# Substitutions in an antibody Fv modelled against a DUF3253 protein

A helical tryptophan, followed directly by an arginine and a glutamate, marked the binding site on the target, a DUF3253 domain-containing protein from Actinomycetes. All structures and binding outcomes described here were computed, not measured.

Target sequence: MPSGAAPEARWCSGACRRAKLTSLDRELESRLRERLATLSASVTLCPSEIARQVGSDGDGHGDWRELMEPTRRAARRLVAEGVAEITQRGAVVDPSTARGPIRIRPAR

Starting Fv: VH: DVQLVESGGGLVQPGGSRKLSCAASGFTFSDHDMHWVRQAPEKGLEWVAYIYFNGKKQYYADTVKGRFTISRDNPKNTLFLQMTSLRSEDTAMYYCARDYFGEDNRLIPLDVWGAGTTVTVSS VL: DIQLTQSPASLAVSLGQRVTISCRASESLTRYGKEDLQWYQQKPGQPPKLLIYAGSNLQSGVPARFSGSGSGTDFSLNIHPVEEDDIAMYFCQQYRSGVVTFGGGTKLEIK

This is the structural model for those sequences.
């Protein structure tokens, strides 16, 4: 692993990457986790449901559309934890290679 | 089909007030952010305001802050613009427009516009 | 806030020629690998109509002779071949952080 001044995002462990999350990143992840916990296994949600809700309730973060990519990143973190799955057209996909619109559901 | 119909324009004195309406049909109104955009005679487009799909947040152009209020009545599929302290510079065609957001995560700004309603501020 | 500068302000071209309309932003419009820049057409006496969204995506029902390109601060709308139906004003638009901005417009005429 590179030492010293290396860019932290490239060389960070999972725990290190979580330490760099903003309060907004943590809020998005928490809201997504809570919402998934209430869904039945067959129900999916669009990332916009979380982004629009958090954007409506929060101050000083600009338009909810700017929360879409942070929300997708939160979903990928929950997939890594085994809490969520990301689907496209009804099929579970690999978050690292998925392209285009996604949906999120509780992990089975 | 998707349709937006503005109304409430007309002649008004400087310092007066006017409330514009925009009736929406052909889509689920409460799923979409909405805008007002204006165009002075022989001029370009000037964004005025927009409001979140659920009505909880509003944004305004600096030129209208404190004088104009955007609002919506989702059960009635209607968007509003309350204008006060009107000035000659507010003379324009006023359009309402929709931001499209679909379940496919596409965000398409101002994808549908109404035909507009004219406000003329003159003594 | 972000300012959009369009050029030229007006132009006249022959039918069948290529038109390029420029839009320059005062700061980058790139966000998460996507361009927050739209193009609208406004024919005389009509409301604006969306042509291009997110820099280069053609809106449904818009002829393929329209295209958008560019990134960061420099964007272009291209029309080729120009047809008589293309006589209109053209506007670029962005929105970011709760503020929406239009370019000053470009008037297209046919010689």
């Amino acid at each position: 692993m590179p030492s010293g001044a290396a860019p932290e995002a490239r060389w960070c462990s999972g725990a290190c990457r979580r330490a760099k999350l903003t309060s907004l990143d943590r809020e998005l992840e928490s809201r997504l986790r809570e919402r998934l916990a209430t869904l039945s296994a067959s129900v999916t949600l669009c990332p916009s449901e979380i982004a629009r809700q958090v954007g409506s309730d929060g101050d000083g973060h600009g338009d909810w559309r700017e929360l879409m990519e942070p929300t997708r990143r939160a979903a990928r973190r929950l997939v890594a934890e085994g809490v969520a799955e990301i689907t496209q057209r009804g099929a579970v996909v690999d978050p690292s290679t998925a392209r285009g619109p996604i949906r999120i559901r509780p992990a089975r | 089909d998707v349709q937006l119909v503005e109304s409430g324009g007309g002649l008004v004195q400087p310092g007066g007030s006017r409330k514009l309406s925009c009736a929406a049909s052909g889509f689920t109104f409460s799923d979409h952010d909405m805008h007002w955009v204006r165009q002075a005679p022989e001029k370009g487009l000037e964004w005025v305001a927009y409001i979140y799909f659920n009505g909880k947040k509003q944004y305004y152009a600096d030129t209208v802050k404190g004088r104009f209020t955007i609002s919506r009545d989702n059960p009635k599929n209607t968007l509003f613009l309350q204008m006060t302290s009107l000035r000659s510079e507010d003379t324009a065609m006023y359009y309402c427009a929709r931001d499209y957001f679909g379940e496919d995560n596409r965000l398409i700004p101002l994808d549908v516009w109404g035909a507009g309603t004219t406000v003329t501020v003159s003594s | 806030d972000i300012q959009l500068t369009q050029s030229p302000a007006s132009l006249a071209v022959s039918l069948g020629q290529r038109v390029t309309i420029s839009c320059r932003a005062s700061e980058s419009l790139t966000r998460y690998g996507k361009e927050d820049l739209q193009w609208y057409q406004q024919k005389p006496g009509q409301p604006p109509k969306l042509l291009i969204y997110a820099g280069s995506n053609l809106q449904s029902g818009v002829p393929a002779r329209f295209s958008g390109s560019g990134s960061g601060t420099d964007f272009s709308l291209n029309i080729h071949p120009v047809e008589e139906d293309d006589i209109a004003m053209y506007f670029c638009q962005q929105y970011r952080s709760g503020v929406v901005t239009f370019g000053g417009g470009t008037k297209l005429e046919i010689k």

Numbering ran sequentially along each chain, without an antibody-specific scheme. Residues labelled heavy-chain or light-chain belonged to the binder, and all others to the target.

## 1. Heavy-chain p.Asn54Leu

Heavy-chain Asn54, in CDR-H2, hydrogen-bonded to target Ser56. With leucine there, the design came out far behind the starting Fv in the prediction and was dropped. No reliable binding arrangement emerged. Leucine's side chain cannot hydrogen-bond, which suggested that Ser56 needed a polar partner.

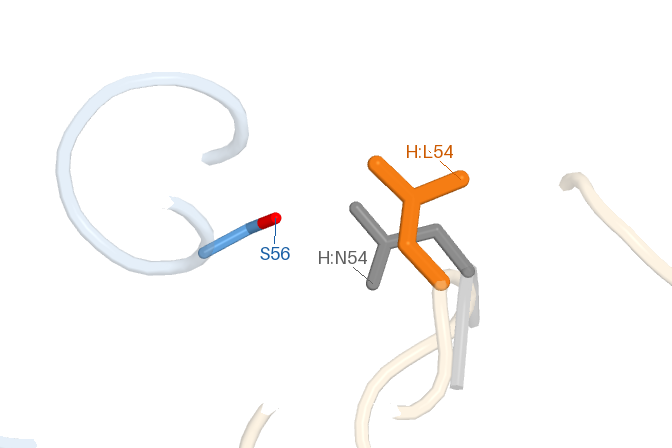
Heavy-chain p.Asn54Leu beside target Ser56, with the old side chain gray, the new one orange and target residues blue. The close-ups each come from a single predicted structure, whose polar contacts are dashed; some don't hold up in repeat predictions, and the text doesn't count them.

## 2. Heavy-chain p.Phe53Trp

The neighboring heavy-chain Phe53 rested against target Arg52. Tryptophan was computed to be favorable and was carried forward. It kept that contact and also reached Ser56 and Trp64, although some contacts elsewhere lapsed. The larger ring probably covered more of this helical surface while remaining a good partner for arginine.

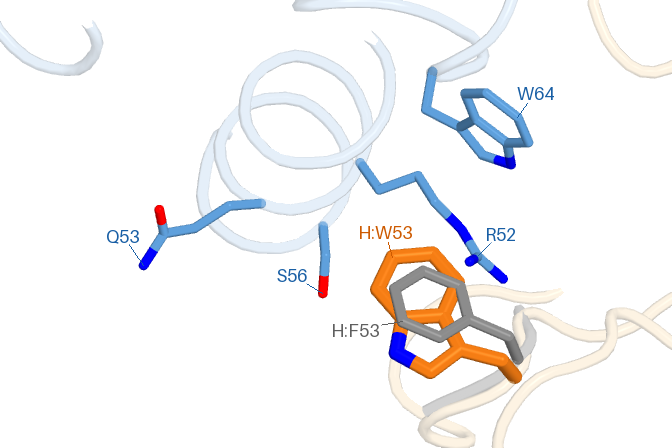
Heavy-chain p.Phe53Trp with target Arg52, Gln53, Ser56 and Trp64.

## 3. Light-chain p.Arg31Val

In CDR-L1, light-chain Arg31 formed a salt bridge with target Glu66. The valine variant came out level with the best design so far in the prediction and was not kept. Valine found no lasting contact, while light-chain Ser97 regained a hydrogen bond to Glu66, perhaps offsetting the lost bridge.

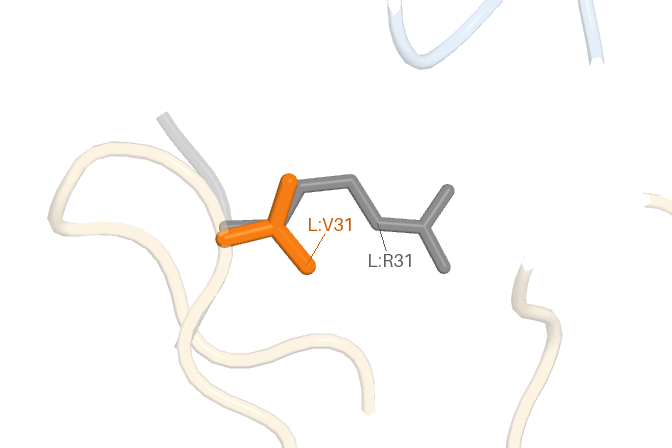
Light-chain p.Arg31Val, with the old binder overlaid on the new pose and no target residue near enough to draw.

## 4. Light-chain p.Arg31Lys

Lysine next replaced the same arginine that paired with target Glu66. Predicted binding hardly moved, so arginine stayed. Lysine preserved the salt bridge, but since valine had done about as well, the charge appeared dispensable.

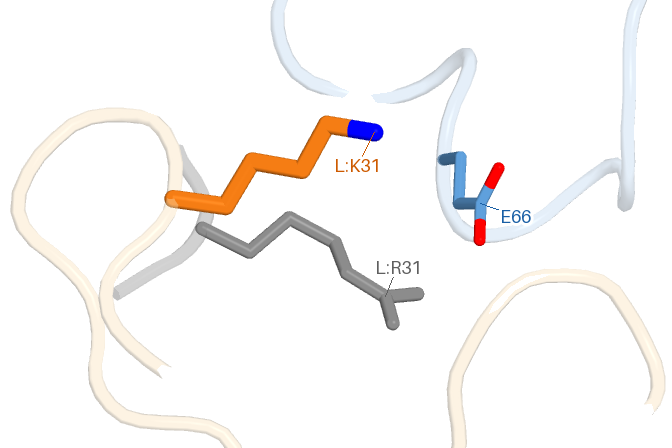
Light-chain p.Arg31Lys and target Glu66, with the old binder overlaid on the new pose.

## 5. Heavy-chain p.Arg106Trp

Heavy-chain Arg106, in CDR-H3, had no persistent contact with the target. The tryptophan variant was expected to be a stronger binder and became the best design so far. Its ring lay against Arg65, Met68 and Arg72, and neighboring loop residues rearranged their contacts. Methionine and the long arginine side chains plausibly offered a good surface for an aromatic ring, and removing a positive charge near those arginines may also have helped.

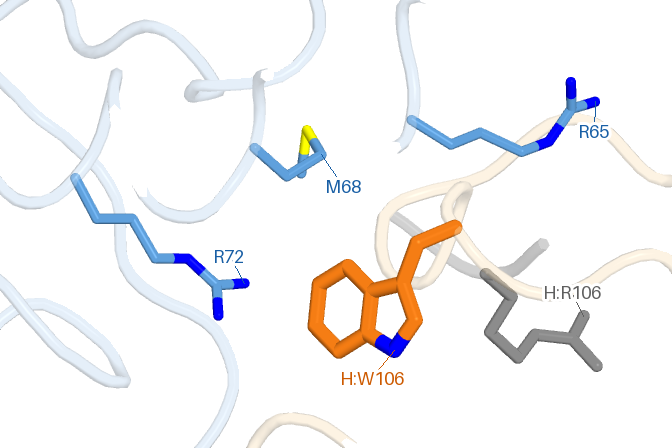
Heavy-chain p.Arg106Trp with target Arg65, Met68 and Arg72, the old binder overlaid on the new pose.

## 6. Heavy-chain p.Ile108Ser

Further along CDR-H3, heavy-chain Ile108 leaned on target Arg65. Serine was computed to be neutral and was not adopted. It only grazed Arg65, but polar contacts appeared elsewhere, including a hydrogen bond from the heavy-chain Leu107 backbone to that arginine. Either these compensated or isoleucine had contributed little.

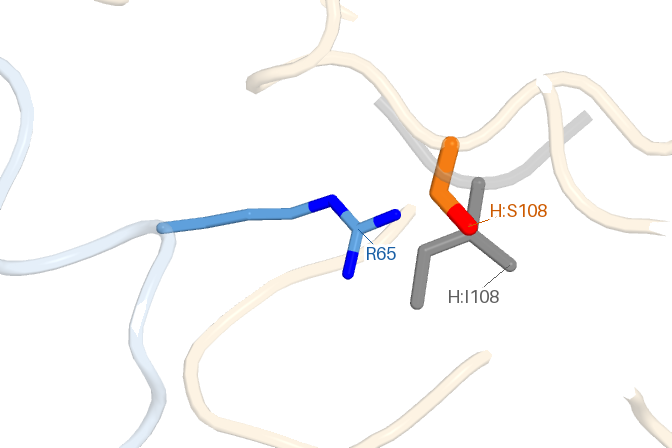
Heavy-chain p.Ile108Ser beside target Arg65.

## 7. Heavy-chain p.Tyr52Asp

Heavy-chain Tyr52, in CDR-H2, lay against target Ser56 and Trp64 and hydrogen-bonded to Asp63 and the Trp64 backbone. Aspartate was computed to be strongly unfavorable and was discarded. It made only a hydrogen bond to Ser56, and heavy-chain Tyr59 lost hold of Asp63. The short side chain probably could not fill the ring's space, and its charge may have been unwelcome near Asp63.

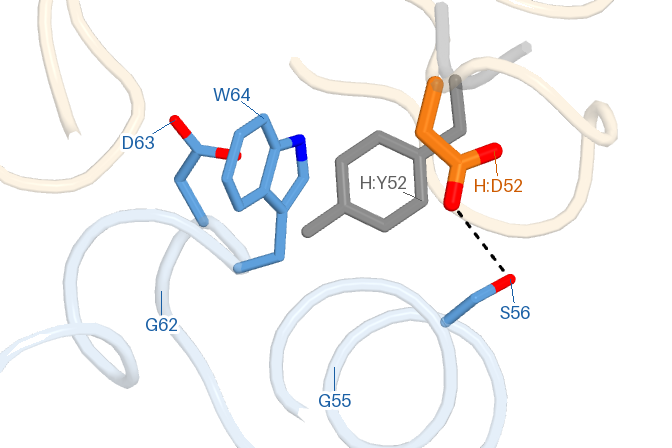
Heavy-chain p.Tyr52Asp with target Gly55, Ser56, Gly62, Asp63 and Trp64.

## 8. Heavy-chain p.Ile108Asn

Asparagine took the place of the isoleucine resting on target Arg65. The prediction put this variant on a par with the best design so far, which was retained. Like serine, asparagine scarcely reached Arg65, suggesting that close packing here mattered little.

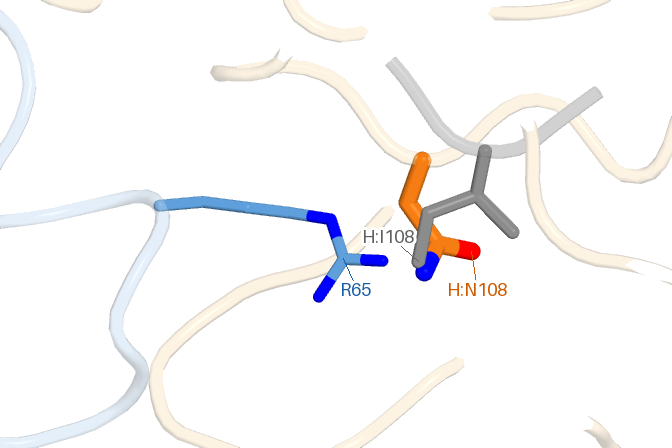
Heavy-chain p.Ile108Asn beside target Arg65.

## 9. Heavy-chain p.Glu103Asp and p.Asn105Asp

In CDR-H3, heavy-chain Glu103 touched target Pro101. Heavy-chain Asn105 contacted Ser48 and Trp64, hydrogen-bonding to Ser48 and, through its backbone, to Arg65. Changing both to aspartate made no clear difference to predicted binding, and neither was kept. Heavy-chain Asp103 formed a salt bridge with target Arg103, whereas heavy-chain Asp105 merely brushed Trp64 and Arg65. Gain and loss may have cancelled.

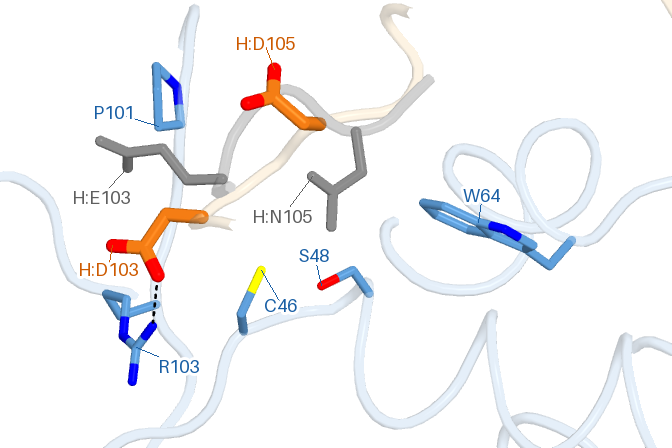
Heavy-chain p.Glu103Asp and p.Asn105Asp with target Cys46, Ser48, Trp64, Pro101 and Arg103.

## 10. Light-chain p.Lys34Leu and p.Tyr95Phe

Light-chain Lys34, in CDR-L1, had no stable target contact, while light-chain Tyr95, in CDR-L3, hydrogen-bonded to Asp63 and lay against Arg65. The double substitution came out ahead in the prediction and was carried forward. Leucine settled against Pro101, and phenylalanine, lacking the hydroxyl, rested on Asp63 and Arg65. A nonpolar partner may have suited the proline, and lysine's charge had been close to Arg72 in the starting model. Neither substitution was tested alone, so the credit could not be divided.

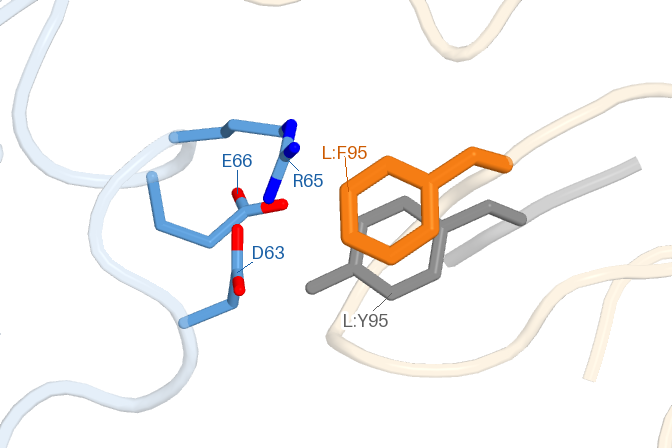
Light-chain p.Tyr95Phe with target Asp63, Arg65 and Glu66.

## 11. Heavy-chain p.Ile108Ser and light-chain p.Glu35Asn

Heavy-chain Ile108 still touched target Arg65, and light-chain Glu35, in CDR-L1, had no consistent contact. Together, serine and asparagine were computed to be neutral and were set aside. Serine again made only glancing contact, the heavy-chain Leu107 backbone again bonded to Arg65, and asparagine engaged nothing steadily. Both positions seemed tolerant.

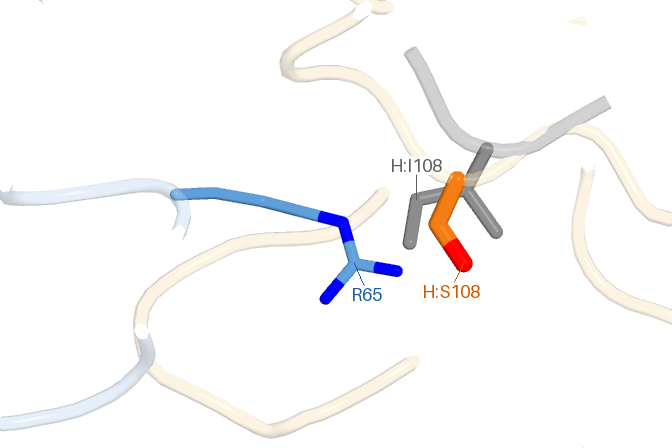
Heavy-chain p.Ile108Ser beside target Arg65.

## 12. Heavy-chain p.Ile108Ser and light-chain p.Ser97Asn

The same isoleucine on target Arg65 was replaced along with light-chain Ser97, whose backbone in CDR-L3 hydrogen-bonded to Glu66. This variant was expected to bind about as well as the best design so far and was not adopted. Asparagine kept the backbone bond, lay against Glu66 and bonded to the Asp63 backbone, while serine largely lost Arg65. The added contacts brought no evident net benefit.

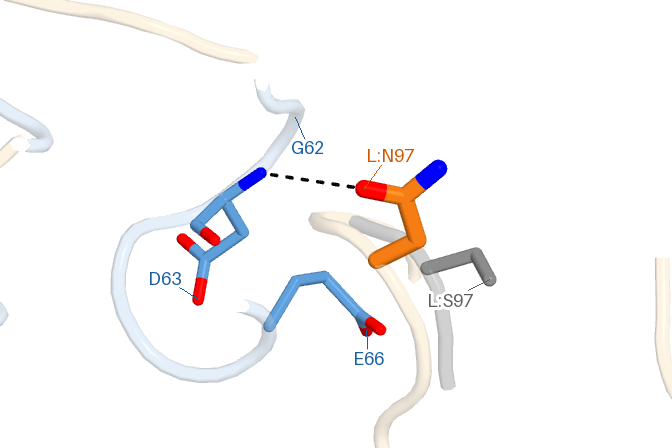
Light-chain p.Ser97Asn with target Gly62, Asp63 and Glu66.

## 13. Heavy-chain p.Tyr52Met

Heavy-chain Tyr52 contacted target Ser56 and Trp64 and hydrogen-bonded to the Trp64 backbone. The methionine variant was expected to be a much weaker binder and was rejected. Methionine still touched both residues but lacked the hydrogen bond. Heavy-chain Tyr50 also lost its bond to Asp63, and heavy-chain Trp53 its contact with Ser56. Flexible nonpolar bulk apparently could not replace a rigid ring bearing a hydroxyl.

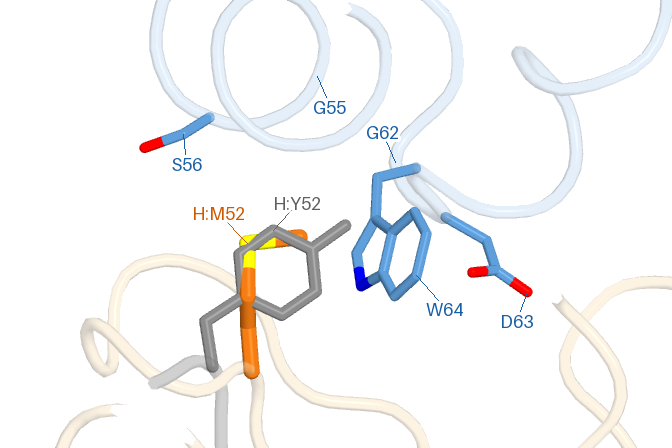
Heavy-chain p.Tyr52Met with target Gly55, Ser56, Gly62, Asp63 and Trp64.

## 14. Heavy-chain p.Tyr52Asn

Asparagine replaced the same tyrosine, which lay against target Ser56 and Trp64. It fell far behind in the prediction, and tyrosine stayed. The complex could not be modelled with confidence. With acidic, nonpolar and neutral polar replacements all faring poorly, tyrosine's combination of shape and hydrogen-bonding reach seemed the likely requirement.

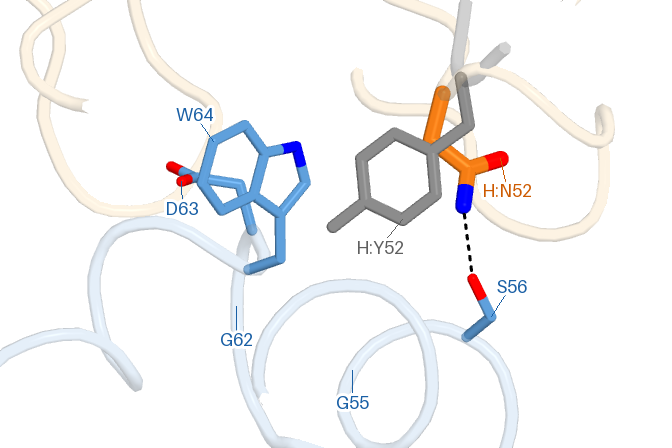
Heavy-chain p.Tyr52Asn with target Gly55, Ser56, Gly62, Asp63 and Trp64.

## The final design and the target's preferences

The best design overall came from step 10 and carried heavy-chain p.Phe53Trp and p.Arg106Trp with light-chain p.Lys34Leu and p.Tyr95Phe. It came out far ahead of the starting Fv in the prediction, with a confidently modelled interface.

Final Fv: VH: DVQLVESGGGLVQPGGSRKLSCAASGFTFSDHDMHWVRQAPEKGLEWVAYIYWNGKKQYYADTVKGRFTISRDNPKNTLFLQMTSLRSEDTAMYYCARDYFGEDNWLIPLDVWGAGTTVTVSS VL: DIQLTQSPASLAVSLGQRVTISCRASESLTRYGLEDLQWYQQKPGQPPKLLIYAGSNLQSGVPARFSGSGSGTDFSLNIHPVEEDDIAMYFCQQFRSGVVTFGGGTKLEIK

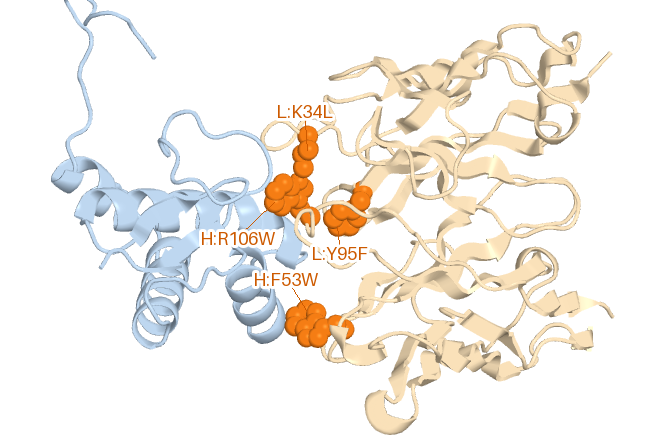
The whole final complex, with the target pale blue, the binder pale orange and side chains differing from the start as orange spheres.

The predictions favored a CDR-H2 with tyrosine at heavy-chain 52, against target Ser56 and Trp64, and hydrogen-bonding asparagine at heavy-chain 54, facing Ser56. They also favored tryptophan at heavy-chain 53, against Arg52 and Ser56, and at heavy-chain 106, which finally rested on Met68 and Pro101. Nonpolar leucine and phenylalanine at light-chain 34 and 95 were favored as a pair. Heavy-chain Asp33 and Asp99 formed salt bridges with Arg65 in the final model, but their importance went untested.

Light-chain 31 and heavy-chain 108 tolerated change, and new polar contacts from heavy-chain 103 or light-chain 97 gave no predicted gain in the combinations tried. The changes to avoid, according to the predictions, were loss of the tyrosine ring and hydroxyl at heavy-chain 52 and a nonpolar replacement such as leucine at heavy-chain 54.